The target is a DNA-binding protein from Campylobacterota, and the sequence used here may be a single domain of it.

Target sequence: MENAKPINPKKEKDATRLTTSKLAAQLEMKTNELNKKLVLLGYLEKKNKNFYLTQEGKKAGGTTKSTGTRAYVLWDASMLEKLKEPMA

Starting binder, a helical miniprotein of 83 residues: NEMLRALSQASAEEFDDFFDYNTQRLDNLLDGSDEPVTPSDIEEIMRDVGIAMRVLRRRGMFRILRKYIRLYRRLRRVLRRLQ

The site spans helices, strands and loops of the target. It includes the stretch from T19 to K22, the helical residues T31 and N32, the region from K46 to F51, and a strand-loop-strand segment from K65 to L74. All structures are computed, and each gain, loss or preservation of binding is a prediction rather than a measurement.

Each variant is compared with the parent sequence, the best design up to that point. Mutations are always in the binder.

## Variant 1: R54M

R54M leaves predicted binding unchanged and is not kept. Neither arginine nor methionine at this helix 3 position makes lasting contact with the target, so the positive charge appears dispensable.

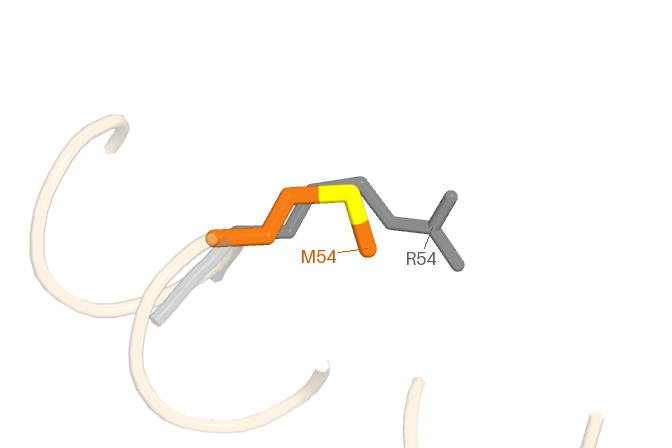
R54M, with no target residue near enough to draw; in the close-ups, old side chains are gray, new ones orange and target residues blue. Each close-up shows one of several predicted models, with close polar atoms joined by dashes; the text counts only contacts that most of the models share.

## Variant 2: Y21P

The Y21P variant is a poorer predicted binder. In helix 2, Y21 rests against target R70 and Y72, whereas proline reaches only Y72. Binder R25 gains contact with R70, but E14, F18 and D48 each lose packing against the target. Proline lacks both the aromatic ring and a backbone hydrogen-bond donor, so it may disturb the helix as well as the local fit.

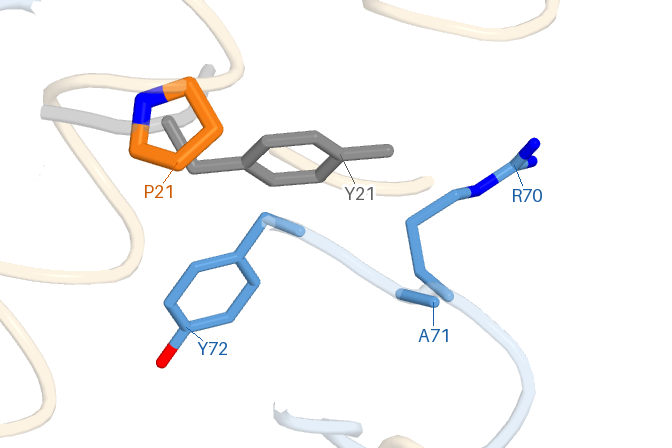
Y21P beside target R70, A71 and Y72.

## Variant 3: Y21F

Y21F is level with the parent sequence by the score, and tyrosine stays. Phenylalanine keeps the contact with target Y72 and gives up the one with R70. The hydroxyl and this R70 contact therefore seem to matter little when an aromatic ring remains.

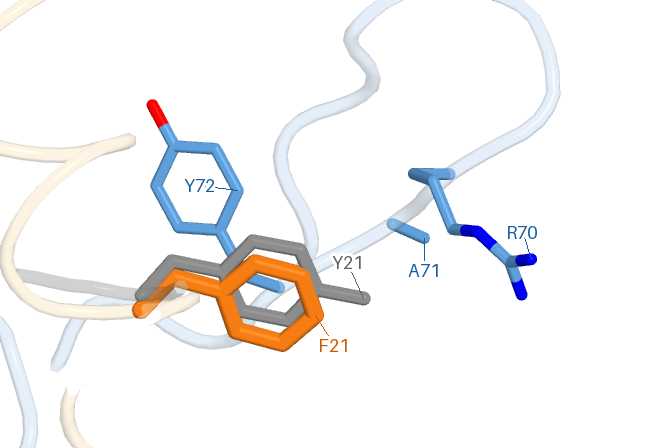
Y21F with target R70, A71 and Y72.

## Variant 4: D31Q

The predicted effect of D31Q is neutral, so it is set aside. D31, in helix 2, lies against target N32 and hydrogen-bonds to it, while glutamine only grazes it. That bond probably contributes little, as is common where water competes for polar groups.

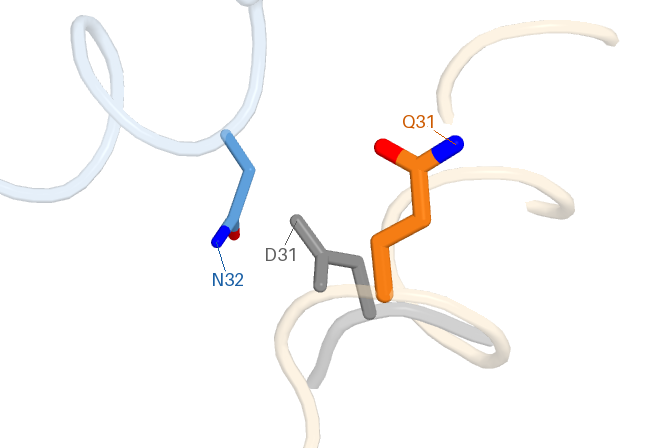
D31Q next to target N32.

## Variant 5: E14D and D20E

Together, E14D and D20E are inferior by the score. Both keep the charge and alter the reach of a helix 2 side chain. D14 retains the salt bridge to target K65 but no longer lies against it. E20 still touches target T19, but trades the hydrogen bond to T19 and the salt bridge to K22 for a hydrogen bond to S21. Binder Y21 also loses target R70. Acid length seems to matter, though the responsible mutation cannot be singled out.

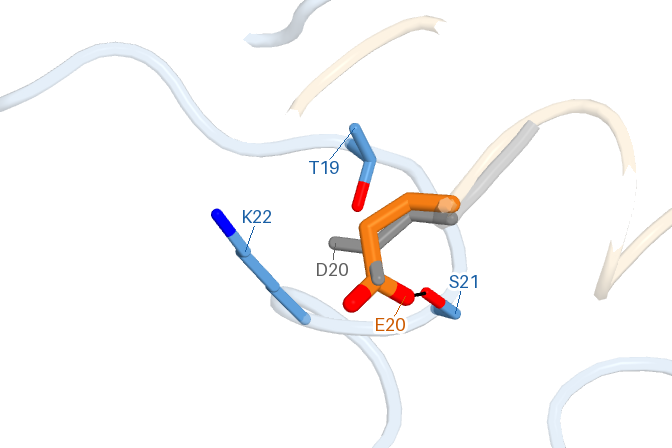
D20E among target T19, S21 and K22.

## Variant 6: Q24T and D31S

Combining Q24T with D31S makes no appreciable predicted difference, and neither is kept. Q24, in helix 2, sits against target T31; threonine only brushes S21, T31 and N35. S31 gives up the hydrogen bond to target N32, and binder Y21 loses target R70. As with D31Q, the N32 bond looks expendable.

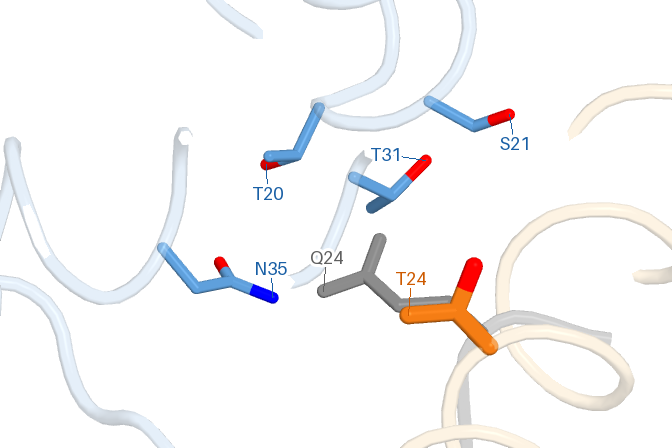
Q24T near target T20, S21, T31 and N35.

## Variant 7: F18R

For F18R, the predicted effect is negative. F18, in helix 2, lies across target T67 and Y72, while arginine touches only Y72. Binder A6 loses target T67, and M3 and D48 lose target R70. A flexible, positive side chain probably fills this spot less well than a ring, particularly near a basic target residue.

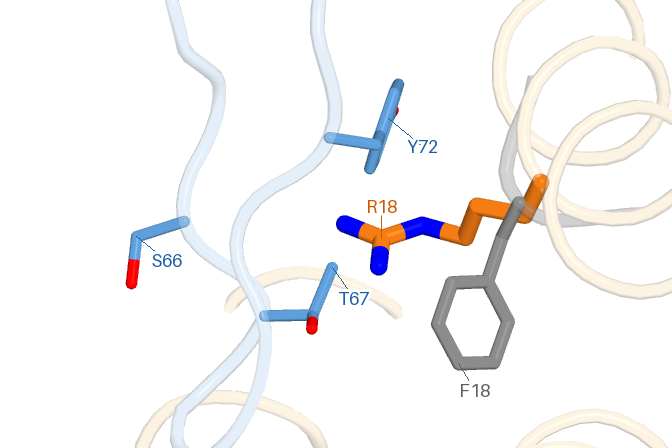
F18R beside target S66, T67 and Y72.

## Variant 8: F18Y

F18Y matches the parent sequence by the score and is not adopted. Tyrosine preserves the contacts with target T67 and Y72, although binder E2 loses target G68 and Y21 loses R70. Set against F18R, this suggests that the ring is the useful feature and a hydroxyl is tolerated.

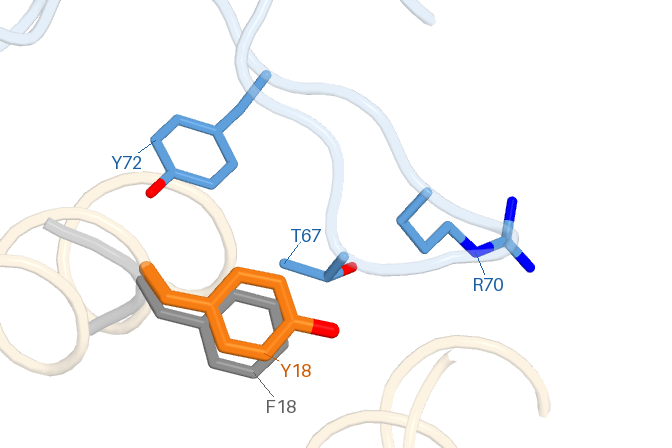
F18Y with target T67, R70 and Y72.

## Variant 9: M3L

M3L is neither a better nor a poorer predicted binder, so methionine remains. This helix 1 position shifts its contact from target R70 to T67. Binder F18 moves from target Y72 to R70, while E2 and D41 lose packing against target G68 and K49, respectively. Either hydrophobic side chain appears to be accommodated.

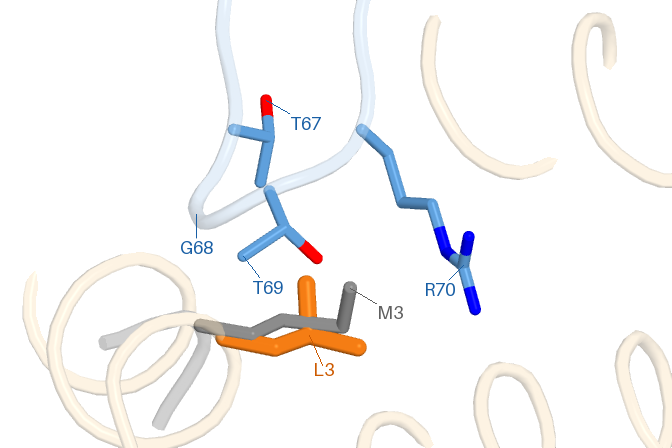
M3L along target T67, G68, T69 and R70.

## Variant 10: F19G

F19G is superior by the score and becomes the parent sequence. Neither residue at this helix 2 position has a persistent contact with the target. The only new feature brings binder K67 near target K22, a pairing of like charges, so the contacts do not explain the gain. Removing the ring might let the binder's helices settle differently.

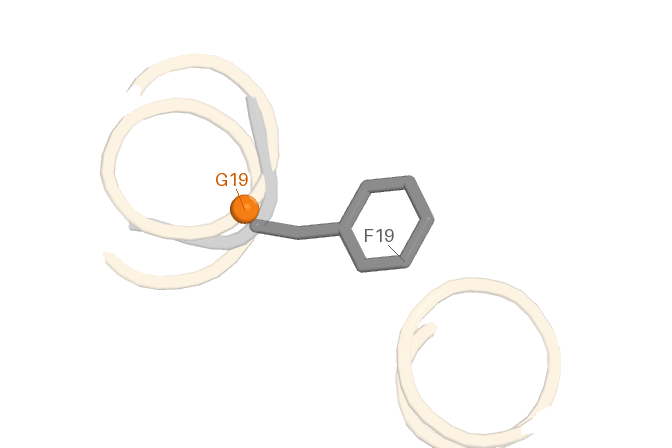
F19G, with no target residue close enough to be shown.

## Variant 11: L7N

L7N is a much poorer predicted binder. In the current parent sequence, L7 of helix 1 rests on target T67. Asparagine loses that contact, and binder E2 loses target G68. Leucine offers a nonpolar surface suited to threonine's methyl group and also favors a helix, so the polar asparagine may weaken both the contact and the seating of helix 1.

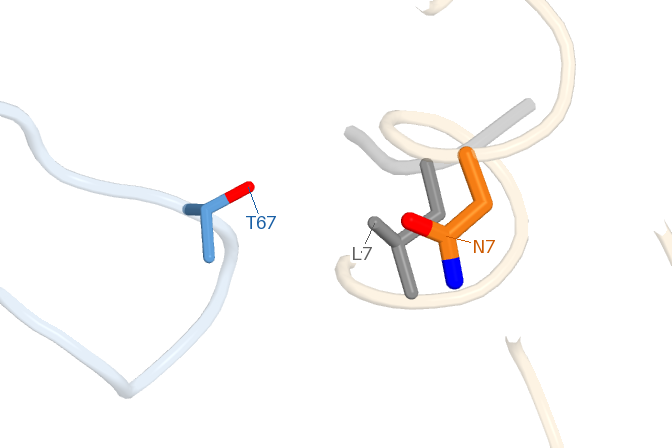
L7N next to target T67.

## Variant 12: D17H

The predicted effect of D17H is positive, and it is carried forward. D17, in helix 2, touches target T19 and Y72 and forms a salt bridge with K22. Histidine gives up the bridge but extends the packing to L74. Binder F18 gains target R70, and Q24 leaves target T31 to hydrogen-bond with the backbone of T20 and S21; E2 and D48 lose some packing. A ring covering this partly hydrophobic patch may be worth more than the charge pair, especially as binder D16 and D20 can also pair with K22.

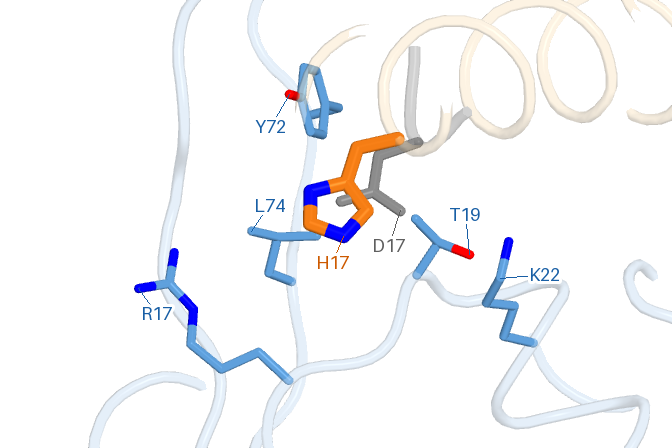
D17H among target R17, T19, K22, Y72 and L74.

## Variant 13: H17I

H17I proves inferior by the score. Isoleucine reaches the same target residues, T19, Y72 and L74, although binder F18 loses target R70. Hydrophobic contact alone is apparently insufficient, and histidine's flat, polar ring may fit better than a branched aliphatic group.

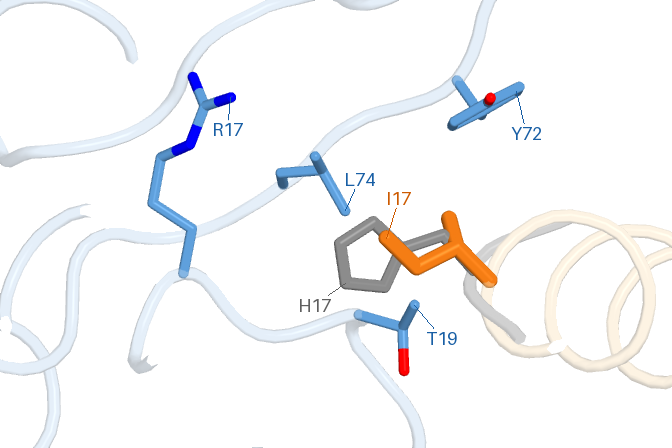
H17I with target R17, T19, Y72 and L74.

## Variant 14: E2Q

With E2Q, predicted binding holds steady and the parent sequence stands. Both side chains, at the start of helix 1, only skim target G68 and T69, so the charge seems unimportant. Binder D20 loses a hydrogen bond to target S21 without evident cost.

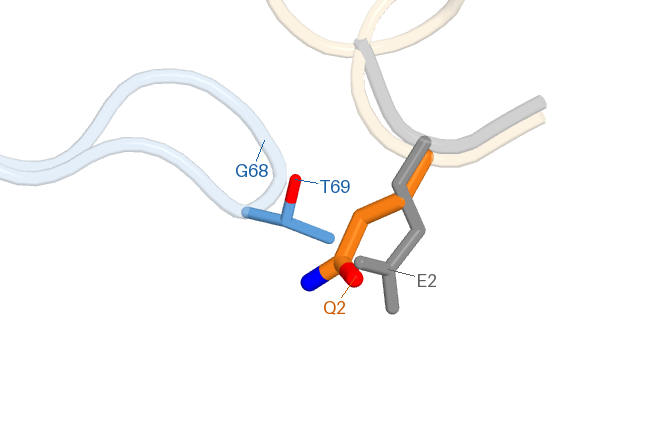
E2Q near target G68 and T69.

## Variant 15: Q24E and N28D

The variant carrying Q24E and N28D is a better predicted binder and becomes the parent sequence. Both mutations turn a helix 2 amide into an acid. E24 keeps the hydrogen bonds to target S21 and its backbone, while its backbone bond to T20 gives way to packing. D28 stays against target F51 and exchanges a hydrogen bond to N35 for a salt bridge to K46.

Elsewhere, binder A6 regains target T67, D48 regains R70, F18 moves from R70 to Y72, and D20 loses its bond to S21. Added negative charge plausibly suits this lysine-rich target, but the gain belongs to the pair, since neither mutation is tested alone.

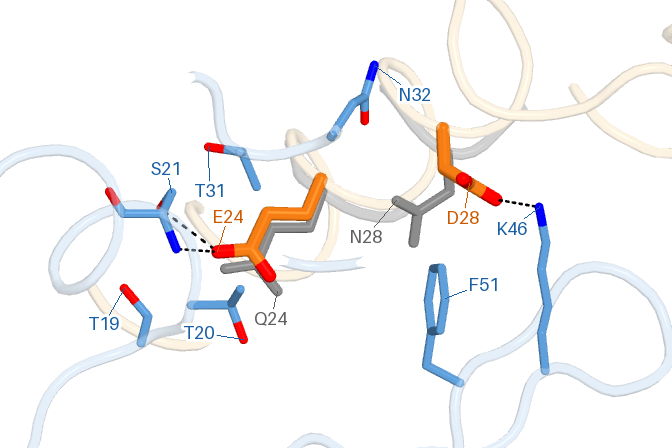
Q24E and N28D with target T19, T20, S21, T31, N32, K46 and F51.

## Variant 16: E24D

Shortening the acid with E24D has a negative predicted effect. Aspartate loses glutamate's contacts with target T20 and S21, including the hydrogen bonds, and lies against T31 instead. Since the charge is unchanged, the likely cause is insufficient reach.

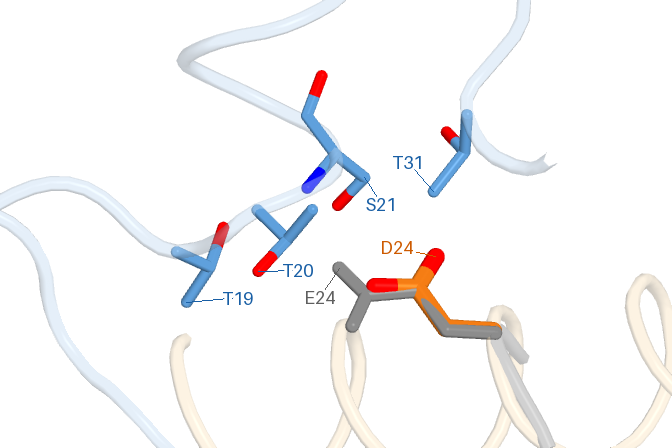
E24D beside target T19, T20, S21 and T31.

## Variant 17: D16E and R25E

D16E with R25E, both in helix 2, is far inferior by the score. E16 loses the salt bridge that D16 makes to target K22. E25 removes the like-charge pairing of R25 with target R70, but forms no bridge and only grazes N50. Binder E13 now approaches target D14, another acid, and L7 loses target T67. Either mutation could be responsible, but removing an apparent repulsion is no guarantee of a gain.

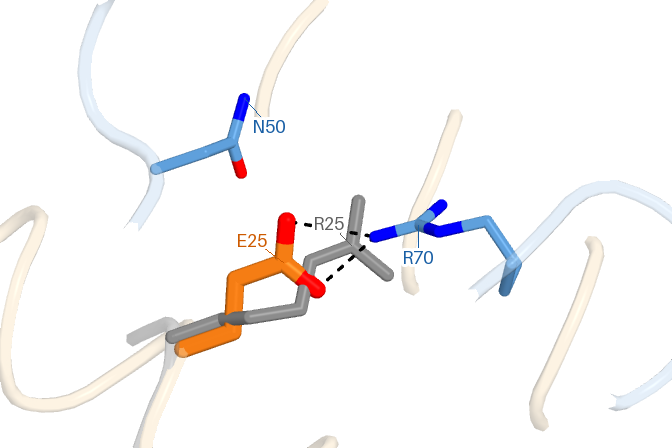
R25E near target N50 and R70.

## Variant 18: Y21L and D48S

The predicted effect of Y21L with D48S is strongly negative. L21 keeps target Y72 but loses R70. In helix 3, S48 replaces aspartate's packing and salt bridge with a hydrogen bond to R70. Binder L7 and F18 lose target T67 and Y72, respectively, and P36 loses its backbone bond to target K49. Because Y21F loses R70 harmlessly, the missing ring, the missing charge or both are likelier causes.

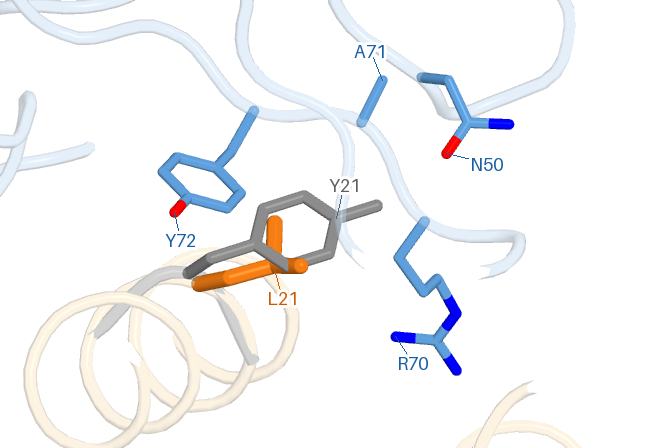
Y21L with target N50, R70, A71 and Y72.

## Variant 19: T38H

T38H leaves the score essentially unmoved and is not kept. This loop threonine makes only marginal contact with target K49, and histidine makes none that lasts, so the position appears peripheral.

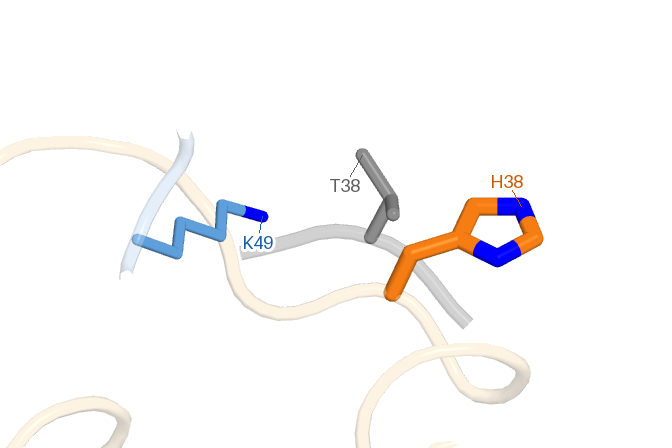
T38H near target K49.

## The resulting design

The best design is variant 15, which carries D17H, F19G, Q24E and N28D. It is a far better predicted binder than the starting sequence, and its interface is modelled with confidence.

Final sequence: NEMLRALSQASAEEFDHFGDYNTERLDDLLDGSDEPVTPSDIEEIMRDVGIAMRVLRRRGMFRILRKYIRLYRRLRRVLRRLQ

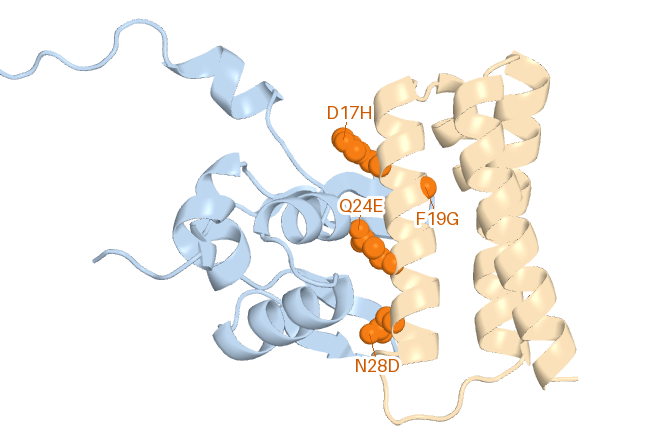
The final complex, with the target in pale blue, the binder in pale orange and side chains that differ from the start as orange spheres.

The predictions favor an interface carried by binder helix 2, with rings gathered around target Y72: histidine at 17 and phenylalanine or tyrosine at 18 and 21. Helix 1 supports it with leucine at 7 against target T67. Glycine is preferred to phenylalanine at 19, for reasons the contacts leave open.

Around these residues, the favored design places acids of suitable length. Binder D16 and D20 meet target K22, E24 reaches S21, D28 meets K46, D41 meets K49, and E44 and D48 meet R70. Of these, only position 24 is varied alone, and there glutamate is preferred to aspartate. Positions 2, 3, 31, 38 and 54 tolerate the substitutions tried.

The predictions disfavor asparagine at 7, isoleucine in place of histidine at 17, arginine at 18 and proline at 21. They also disfavor the pairs E14D with D20E, D16E with R25E, and Y21L with D48S, each of which breaks a modelled salt bridge to target K22 or R70.